A phenylalanine on one of the target's helices sat at the heart of this site, with a second phenylalanine nearby and acidic side chains around the rim. The target was a GyrI-like small molecule binding domain-containing protein from Corynebacterium, and the binder was a 64-residue minibinder that faced it with two helices. All structures and binding effects described here were computed, not measured.

Target sequence: MASFDRVTVPAHTAILVRDTVSPTEMAALTGQALPNLREFLISTGAEPGAARAYILSEPHGTFDVGVGFVVDEQDLPLVEPFAGDTGDDRVELAHFDAMTALVHRHTGPRTELSGAWREFAAEAEAAGEPLGAGSFEELVSDTVTDLYLHLR

Starting binder sequence: SLREYGREIERLMLRKKREFLKALRAFLRDNSPENKAAFYKGFNEFGAVYAIYAEVQAKLEALQ

Backbone model:
Amino acid sequence: MASFDRVTVPAHTAILVRDTVSPTEMAALTGQALPNLREFLISTGAEPGAARAYILSEPHGTFDVGVGFVVDEQDLPLVEPFAGDTGDDRVELAHFDAMTALVHRHTGPRTELSGAWREFAAEAEAAGEPLGAGSFEELVSDTVTDLYLHLR
Amino acid sequence: SLREYGREIERLMLRKKREFLKALRAFLRDNSPENKAAFYKGFNEFGAVYAIYAEVQAKLEALQ
Repeated sequence: MASFDRVTVPAHTAILVRDTVSPTEMAALTGQALPNLREFLISTGAEPGAARAYILSEPHGTFDVGVGFVVDEQDLPLVEPFAGDTGDDRVELAHFDAMTALVHRHTGPRTELSGAWREFAAEAEAAGEPLGAGSFEELVSDTVTDLYLHLR
Repeated sequence: SLREYGREIERLMLRKKREFLKALRAFLRDNSPENKAAFYKGFNEFGAVYAIYAEVQAKLEALQ
């Protein structure tokens, strides 16, 4: 049984690599891109914030994702000159408005995340929560991932 | 003129930004020594041109 809490996620900006992936490609994208994206941010002088994967569409075998780091507002001028979209593979600053979400902490390997998401969503729906569009994971450590479901 | 120079530096800056973003995307997909070197080269070259571009834009703004 998945337990969850209600939280407010404040408005924020993240530097994201955007892609369209399958669930198995998601793990590869995060494992490959995050260390190098962190190195990029440090090179600009910014302090990388929380590591996150945003799930931006309903899955139909594949889904749109954005993988990257929260960037503190005072670091945005350092990062903005280096961000942009010049093709199919985008590295962008994305802004997210404040939102109410449910959060569930998963402890275990990332291979368990598909099941953890399914159980979390089922428990939220059974509880009558007004689920909105979108969700994200916060990669706290190799074995701890916080799952967020946006509310309407 | 400063305005003509500003247009030329802007074109160079935009070209260096495109080259940097391609190098960055390659680096994000494949952490090879070659891709890492290209990333830093592109980062440093774009950064240098951007600094000149920003300086020229500030001078043009001061003429208004």

Those phenylalanines were the target's Phe40 and Phe82. Each design below mutated the binder and was compared with the working design, the best up to that point.

The first design combined Leu21→Met and Gly47→Ser. Leu21, on the first helix, had rested against the target's Gly84 and Thr86, while Gly47, on the second, only grazed Phe82. The pair was computed to be favorable and became the working design. Met21 gave up Thr86 but reached the target's Ala83, Gly84, Asp89 and Val91, and Ser47 met Phe82. A flexible methionine may have followed this loop-lined surface better, though either mutation could have supplied the gain.

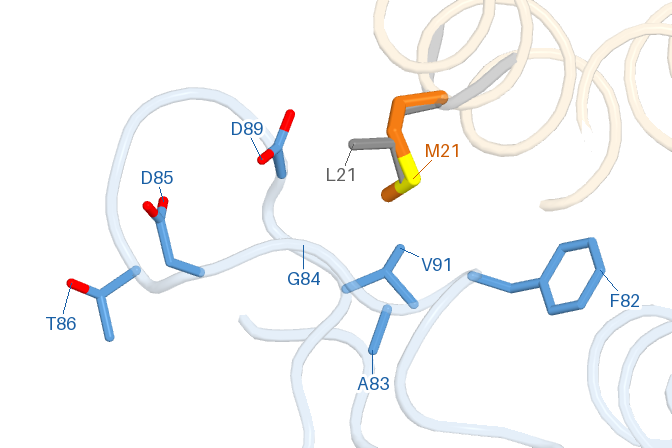
Leu21→Met near the target's Gly84, Asp89 and Val91, with the old side chain gray, the new one orange and target residues blue. Only one of the repeated predictions is pictured each time, with dashes for its possible hydrogen bonds; the discussion ignores those that don't recur across predictions.

Tyr40→Phe removed the hydroxyl from a second-helix ring that lay against the target's Glu39 and hydrogen-bonded to it. Predicted affinity was lower, and the tyrosine stayed. The ring still touched Glu39, so the missing hydrogen bond was the likely cost.

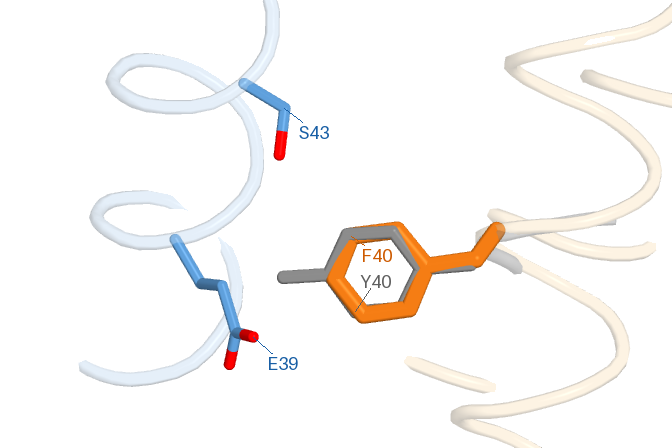
The binder's Tyr40→Phe beside the target's Glu39 and Ser43.

Next came Met13→Lys with Leu24→Phe, both on the first helix. Met13 had no steady contact, whereas Leu24 touched the target's Phe40 and Val91. This design outperformed the working design in silico and replaced it. Lys13 also stayed clear of the target, but Phe24 added the target's Leu37, suggesting that the ring filled this hydrophobic patch more fully. The binder's Lys17 gained contact with Phe82 and a salt bridge to Asp85, and its Asn31 hydrogen-bonded to the target's Asn36. Met21 lost Ala83, and Ser47 lost Phe82.

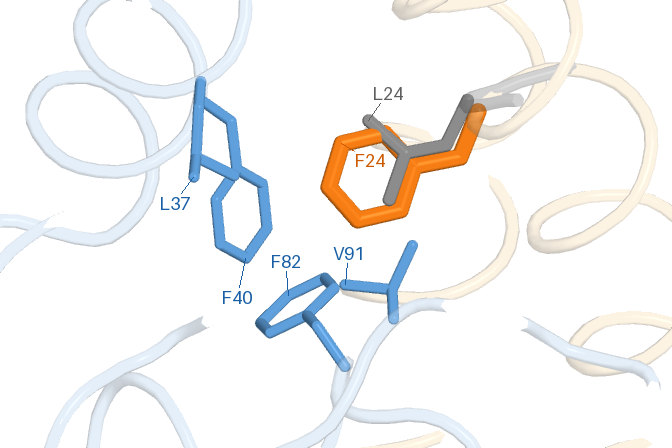
Leu24→Phe among the target's Leu37, Phe40, Phe82 and Val91.

Phe24→Ser was then paired with Phe46→Ile, which replaced a second-helix ring lying over the target's Pro81 and Phe82. The result was a far poorer predicted binder and was dropped. It could not be placed reliably on the target, plausibly because hydrophobic surface had been removed from both helices at once.

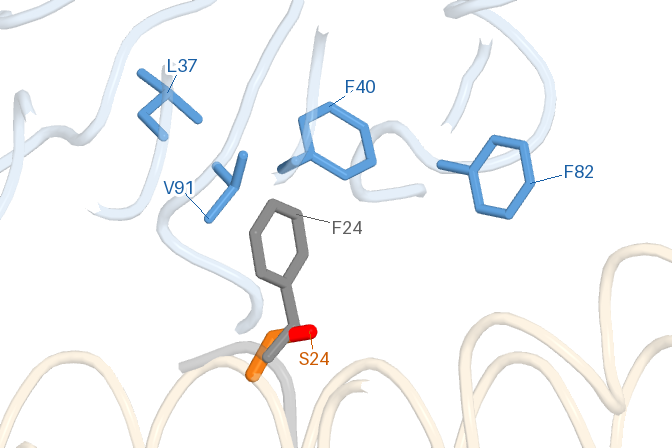
Phe24→Ser, overlaid on the earlier pose, with the target's Leu37, Phe40, Phe82 and Val91.

Lys36→Arg altered a second-helix residue that formed a salt bridge with the target's Glu39. It was expected to enhance affinity and was carried forward. Arg36 kept the bridge, while the binder's Phe27 now touched Glu39 and its Tyr40 hydrogen-bonded to the target's Ser43. The broader guanidinium group may have held the carboxylate in a position that suited these neighbors.

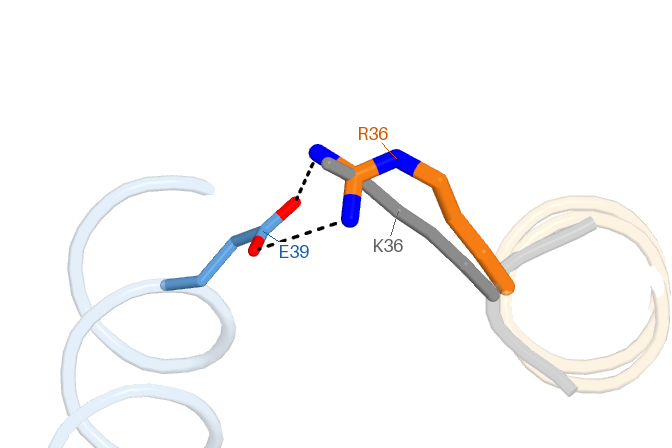
Lys36→Arg with the target's Glu39.

Phe20→Arg and Asn31→Arg followed. Phe20, on the first helix, had contacted both of the target's central phenylalanines, and Asn31, in the loop between the helices, had hydrogen-bonded to the target's Asn36 and Glu39. Predicted affinity was far lower, and neither was kept. No dependable binding mode emerged. A charge between aromatic rings was a likely liability, although the loop mutation could also have contributed.

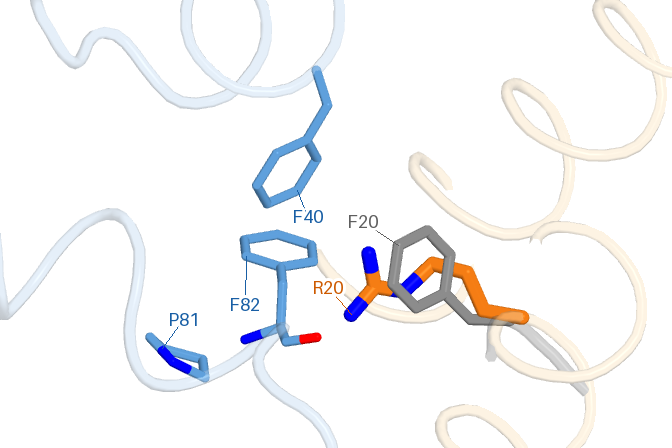
Phe20→Arg, overlaid on the earlier pose, near the target's Phe40, Pro81 and Phe82.

Another design joined Lys17→Glu to Phe39→Leu. On the first helix, Lys17 had hydrogen-bonded to the target backbone at Pro81 and Ala83, touched Phe82 and paired with Asp85. On the second, Phe39 had leaned on the target's Phe40. The combination was computed to be strongly unfavorable and was discarded. Leu39 still reached Phe40, but Glu17 held no steady contact, as might be expected of a carboxylate facing carbonyls and an aspartate. The binder's Tyr40 also traded its hydrogen bond to Glu39 for contacts with the target's Phe40 and Ser43, and Met21 and Leu28 each lost some packing.

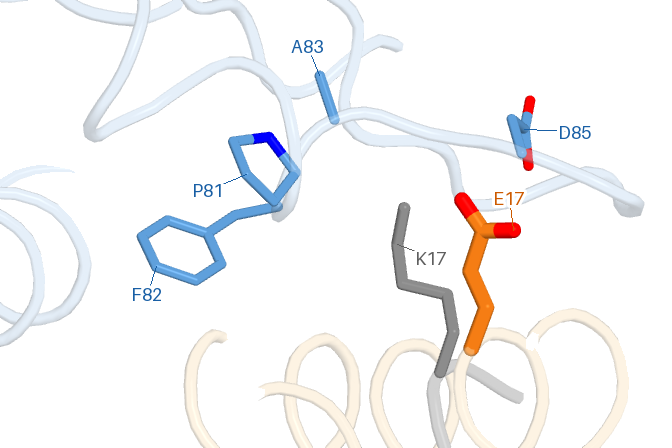
Lys17→Glu beside the target's Pro81, Phe82, Ala83 and Asp85.

Phe20→Tyr and Phe46→Met changed two rings that shared the target's Phe82 as a partner. The design underperformed badly in silico and was set aside. Conservative as the mutations looked, they left its position on the target uncertain. Burying a hydroxyl, losing a flat ring over Pro81, or both may have been responsible.

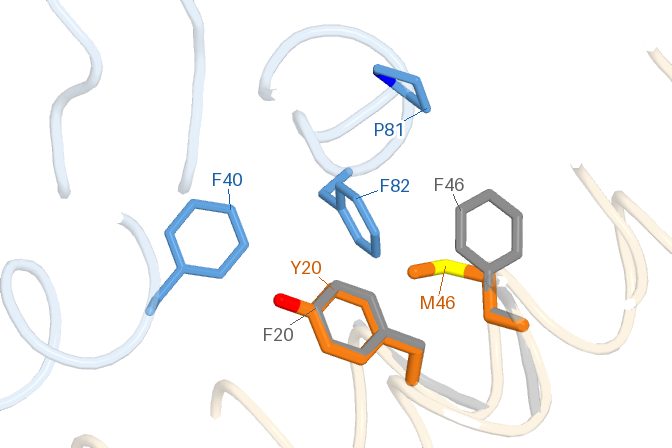
Phe20→Tyr and Phe46→Met, overlaid on the earlier pose, with the target's Phe40, Pro81 and Phe82.

Phe24→Asn came with Phe43→Trp. Phe24 had covered the patch around Leu37, and Phe43, on the second helix, had nestled among the target's Phe40, Ser43, Thr44 and Phe82. These mutations were expected to reduce affinity sharply and were not retained. No trustworthy complex was obtained. An amide was probably ill suited to the greasy patch, and the indole may have been too bulky for its slot.

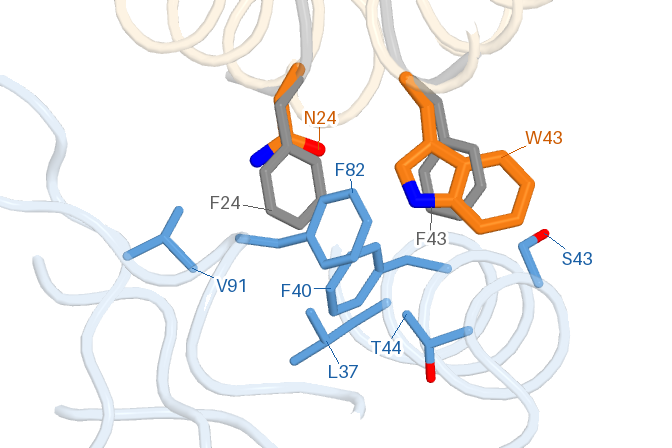
Phe43→Trp and Phe24→Asn, overlaid on the earlier pose, near the target's Leu37, Phe40, Ser43, Thr44, Phe82 and Val91.

Phe20→Leu and Asn31→Tyr replaced the ring between the target's phenylalanines and the amide bonded to its Asn36 and Glu39. This was a much poorer predicted binder, so the working design stood. The model found no convincing placement. Leucine kept the hydrophobicity without the aromatic shape, and tyrosine may have overfilled a compact polar site, but the effects could not be separated.

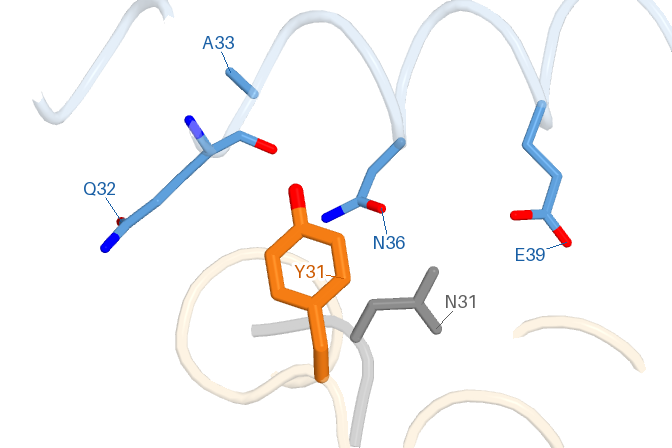
Asn31→Tyr, overlaid on the earlier pose, near the target's Gln32, Ala33, Asn36 and Glu39.

In Arg25→Gln with Asn31→His, the loop amide changed along with a first-helix arginine that lay along the target's Asp89 and Arg90. Predicted affinity fell steeply, and both were rejected. Gln25 hydrogen-bonded to the Arg90 backbone, and His31 kept the bond to Asn36 but not to Glu39. The binder's Met21 lost Gly84 and Val91, and its Phe27 lost Glu39. The new hydrogen bond apparently could not offset this wider loosening.

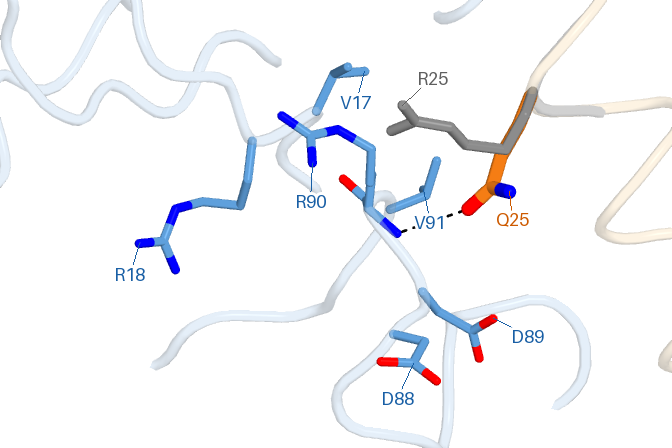
Arg25→Gln near the target's Asp88, Asp89, Arg90 and Val91.

Phe20→Glu and Tyr40→Arg put charges in place of the ring touching the target's Phe40 and Phe82 and the tyrosine bonded to its Glu39 and Ser43. The design was computed to be highly unfavorable and went no further. Its docking was unreliable. Arginine could in principle have paired with Glu39, so a carboxylate in the aromatic core seemed the likelier culprit.

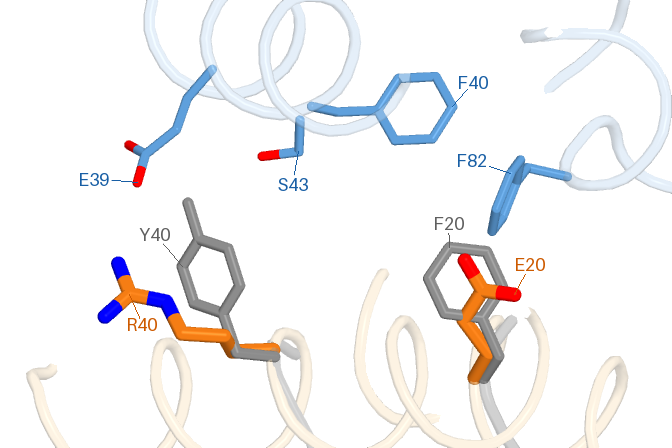
Tyr40→Arg and Phe20→Glu, overlaid on the earlier pose, with the target's Glu39, Phe40, Ser43 and Phe82.

Ile9→Leu altered a first-helix residue with no steady target contact. Predicted affinity was essentially unchanged, and Ile9 was kept. Leu9 likewise stayed out of the interface, consistent with a mild swap away from the binding face.

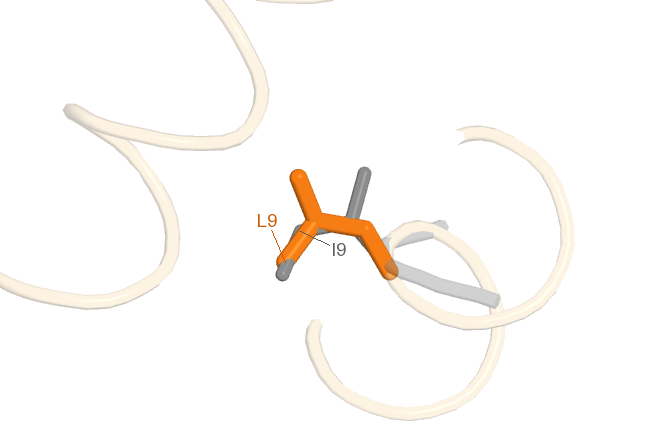
Ile9→Leu, with no target residue close enough to be drawn.

Phe24→Leu was combined with Leu28→Asn. A helical turn from Phe24, Leu28 had fitted against the target's Val17, Asn36 and Leu37, and made a backbone hydrogen bond with Asn36. The design fell far short in silico and was abandoned. It had no well-defined bound position. Since the starting binder had docked with Leu24, suspicion fell on placing a polar amide against Val17 and Leu37.

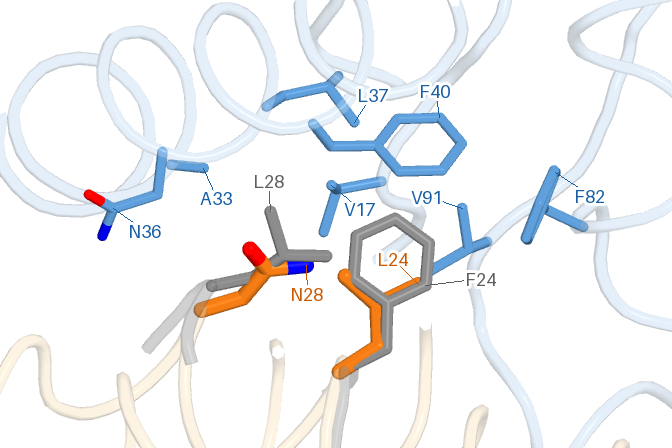
Phe24→Leu and Leu28→Asn, overlaid on the earlier pose, near the target's Val17, Asn36, Leu37, Phe40 and Val91.

Lys17→Arg kept the positive charge on the residue that engaged the target's Pro81 and Ala83 backbone, Phe82 and Asp85. It was expected to reduce affinity, and lysine remained. Arg17 hydrogen-bonded to the backbone of Pro81, Phe82 and Gly84 but made no salt bridge to Asp85. The binder's Met21, Arg25 and Phe27 lost Gly84, Asp89 and Glu39, respectively. The site seemed to select for lysine's compact tip as well as its charge.

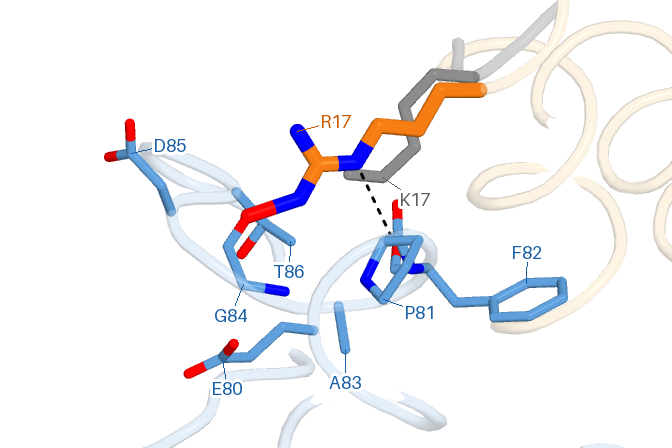
Lys17→Arg beside the target's Pro81, Phe82, Ala83, Gly84 and Asp85.

Phe46→Arg, made alone, replaced the ring over the target's Pro81 and Phe82. It yielded a far poorer predicted binder and was not adopted. No credible complex could be modelled. As with isoleucine and methionine here, the likely problem was losing an aromatic face against proline and phenylalanine, now compounded by a charge.

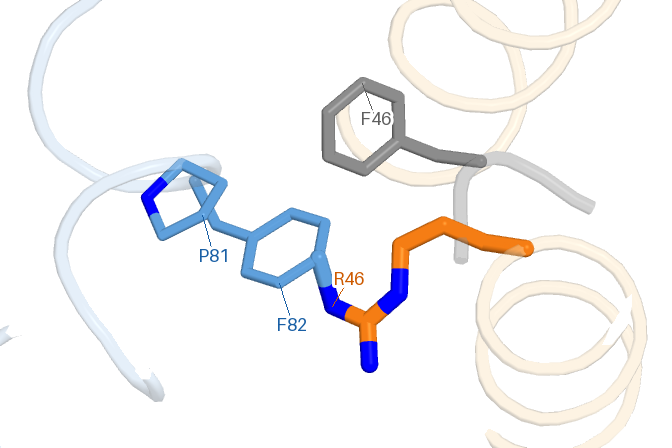
Phe46→Arg, overlaid on the earlier pose, with the target's Pro81 and Phe82.

Met21→Phe with Phe24→Leu shifted a ring along the first helix. Met21 had touched the target's Gly84, Asp89 and Val91, and Phe24 its Leu37, Phe40 and Val91. Predicted affinity was much lower, and the working design was retained. Phe21 added Phe82 and Ala83, and Ser47 regained Phe82, but Leu24 no longer reached Leu37. The binder's Lys17, Arg25 and Leu28 lost Phe82, Asp89 and Val17, respectively. Extra bulk at the loop may have nudged the helix away while the patch around Leu37 went underfilled.

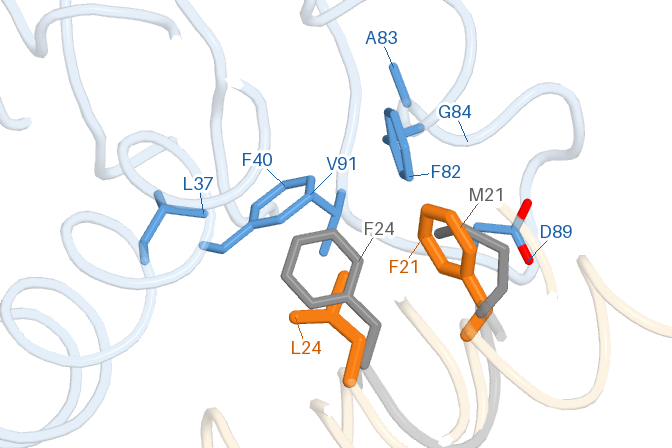
Met21→Phe and Phe24→Leu near the target's Leu37, Phe40, Phe82, Gly84, Asp89 and Val91.

The best design overall was therefore the one carrying Met13→Lys, Leu21→Met, Leu24→Phe, Lys36→Arg and Gly47→Ser. It was a far better predicted binder than the start, with a confidently modelled interface.

Final binder sequence: SLREYGREIERLKLRKKREFMKAFRAFLRDNSPENRAAFYKGFNEFSAVYAIYAEVQAKLEALQ

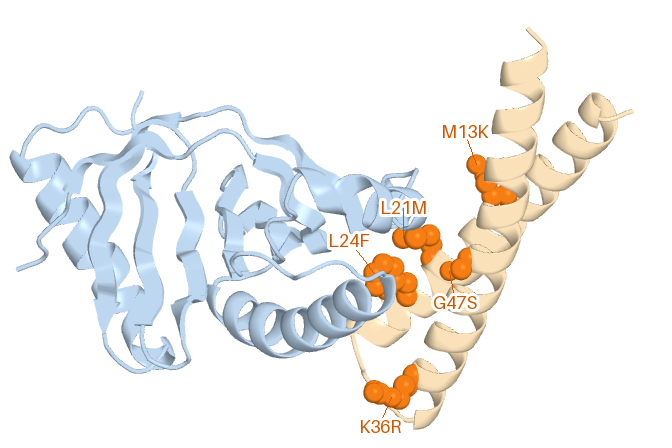
The final complex, with the target pale blue, the binder pale orange and side chains that differ from the start as orange spheres.

The predictions favored an aromatic core around the target's Phe40 and Phe82, built from binder phenylalanines at 20, 24, 39, 43 and 46, with Tyr50 against Pro81. Beside it they favored a flexible Met21 toward Val91 and a hydrophobic Leu28 against Val17 and Leu37. At the rim they preferred Lys17 for the target's backbone carbonyls and Asp85, Arg25 along Asp89, and Asn31, Arg36 and the Tyr40 hydroxyl for the polar strip of Asn36, Glu39 and Ser43.

They argued against polar or charged groups in the core, shrinking or enlarging its rings, enlarging Asn31, and either an acid or an arginine at binder position 17. The evidence was firmest at positions 17, 36, 40 and 46, where single mutations isolated the effects. Even there, charge alone was a poor guide, since arginine was computed to improve on lysine at 36 and to fall short of it at 17.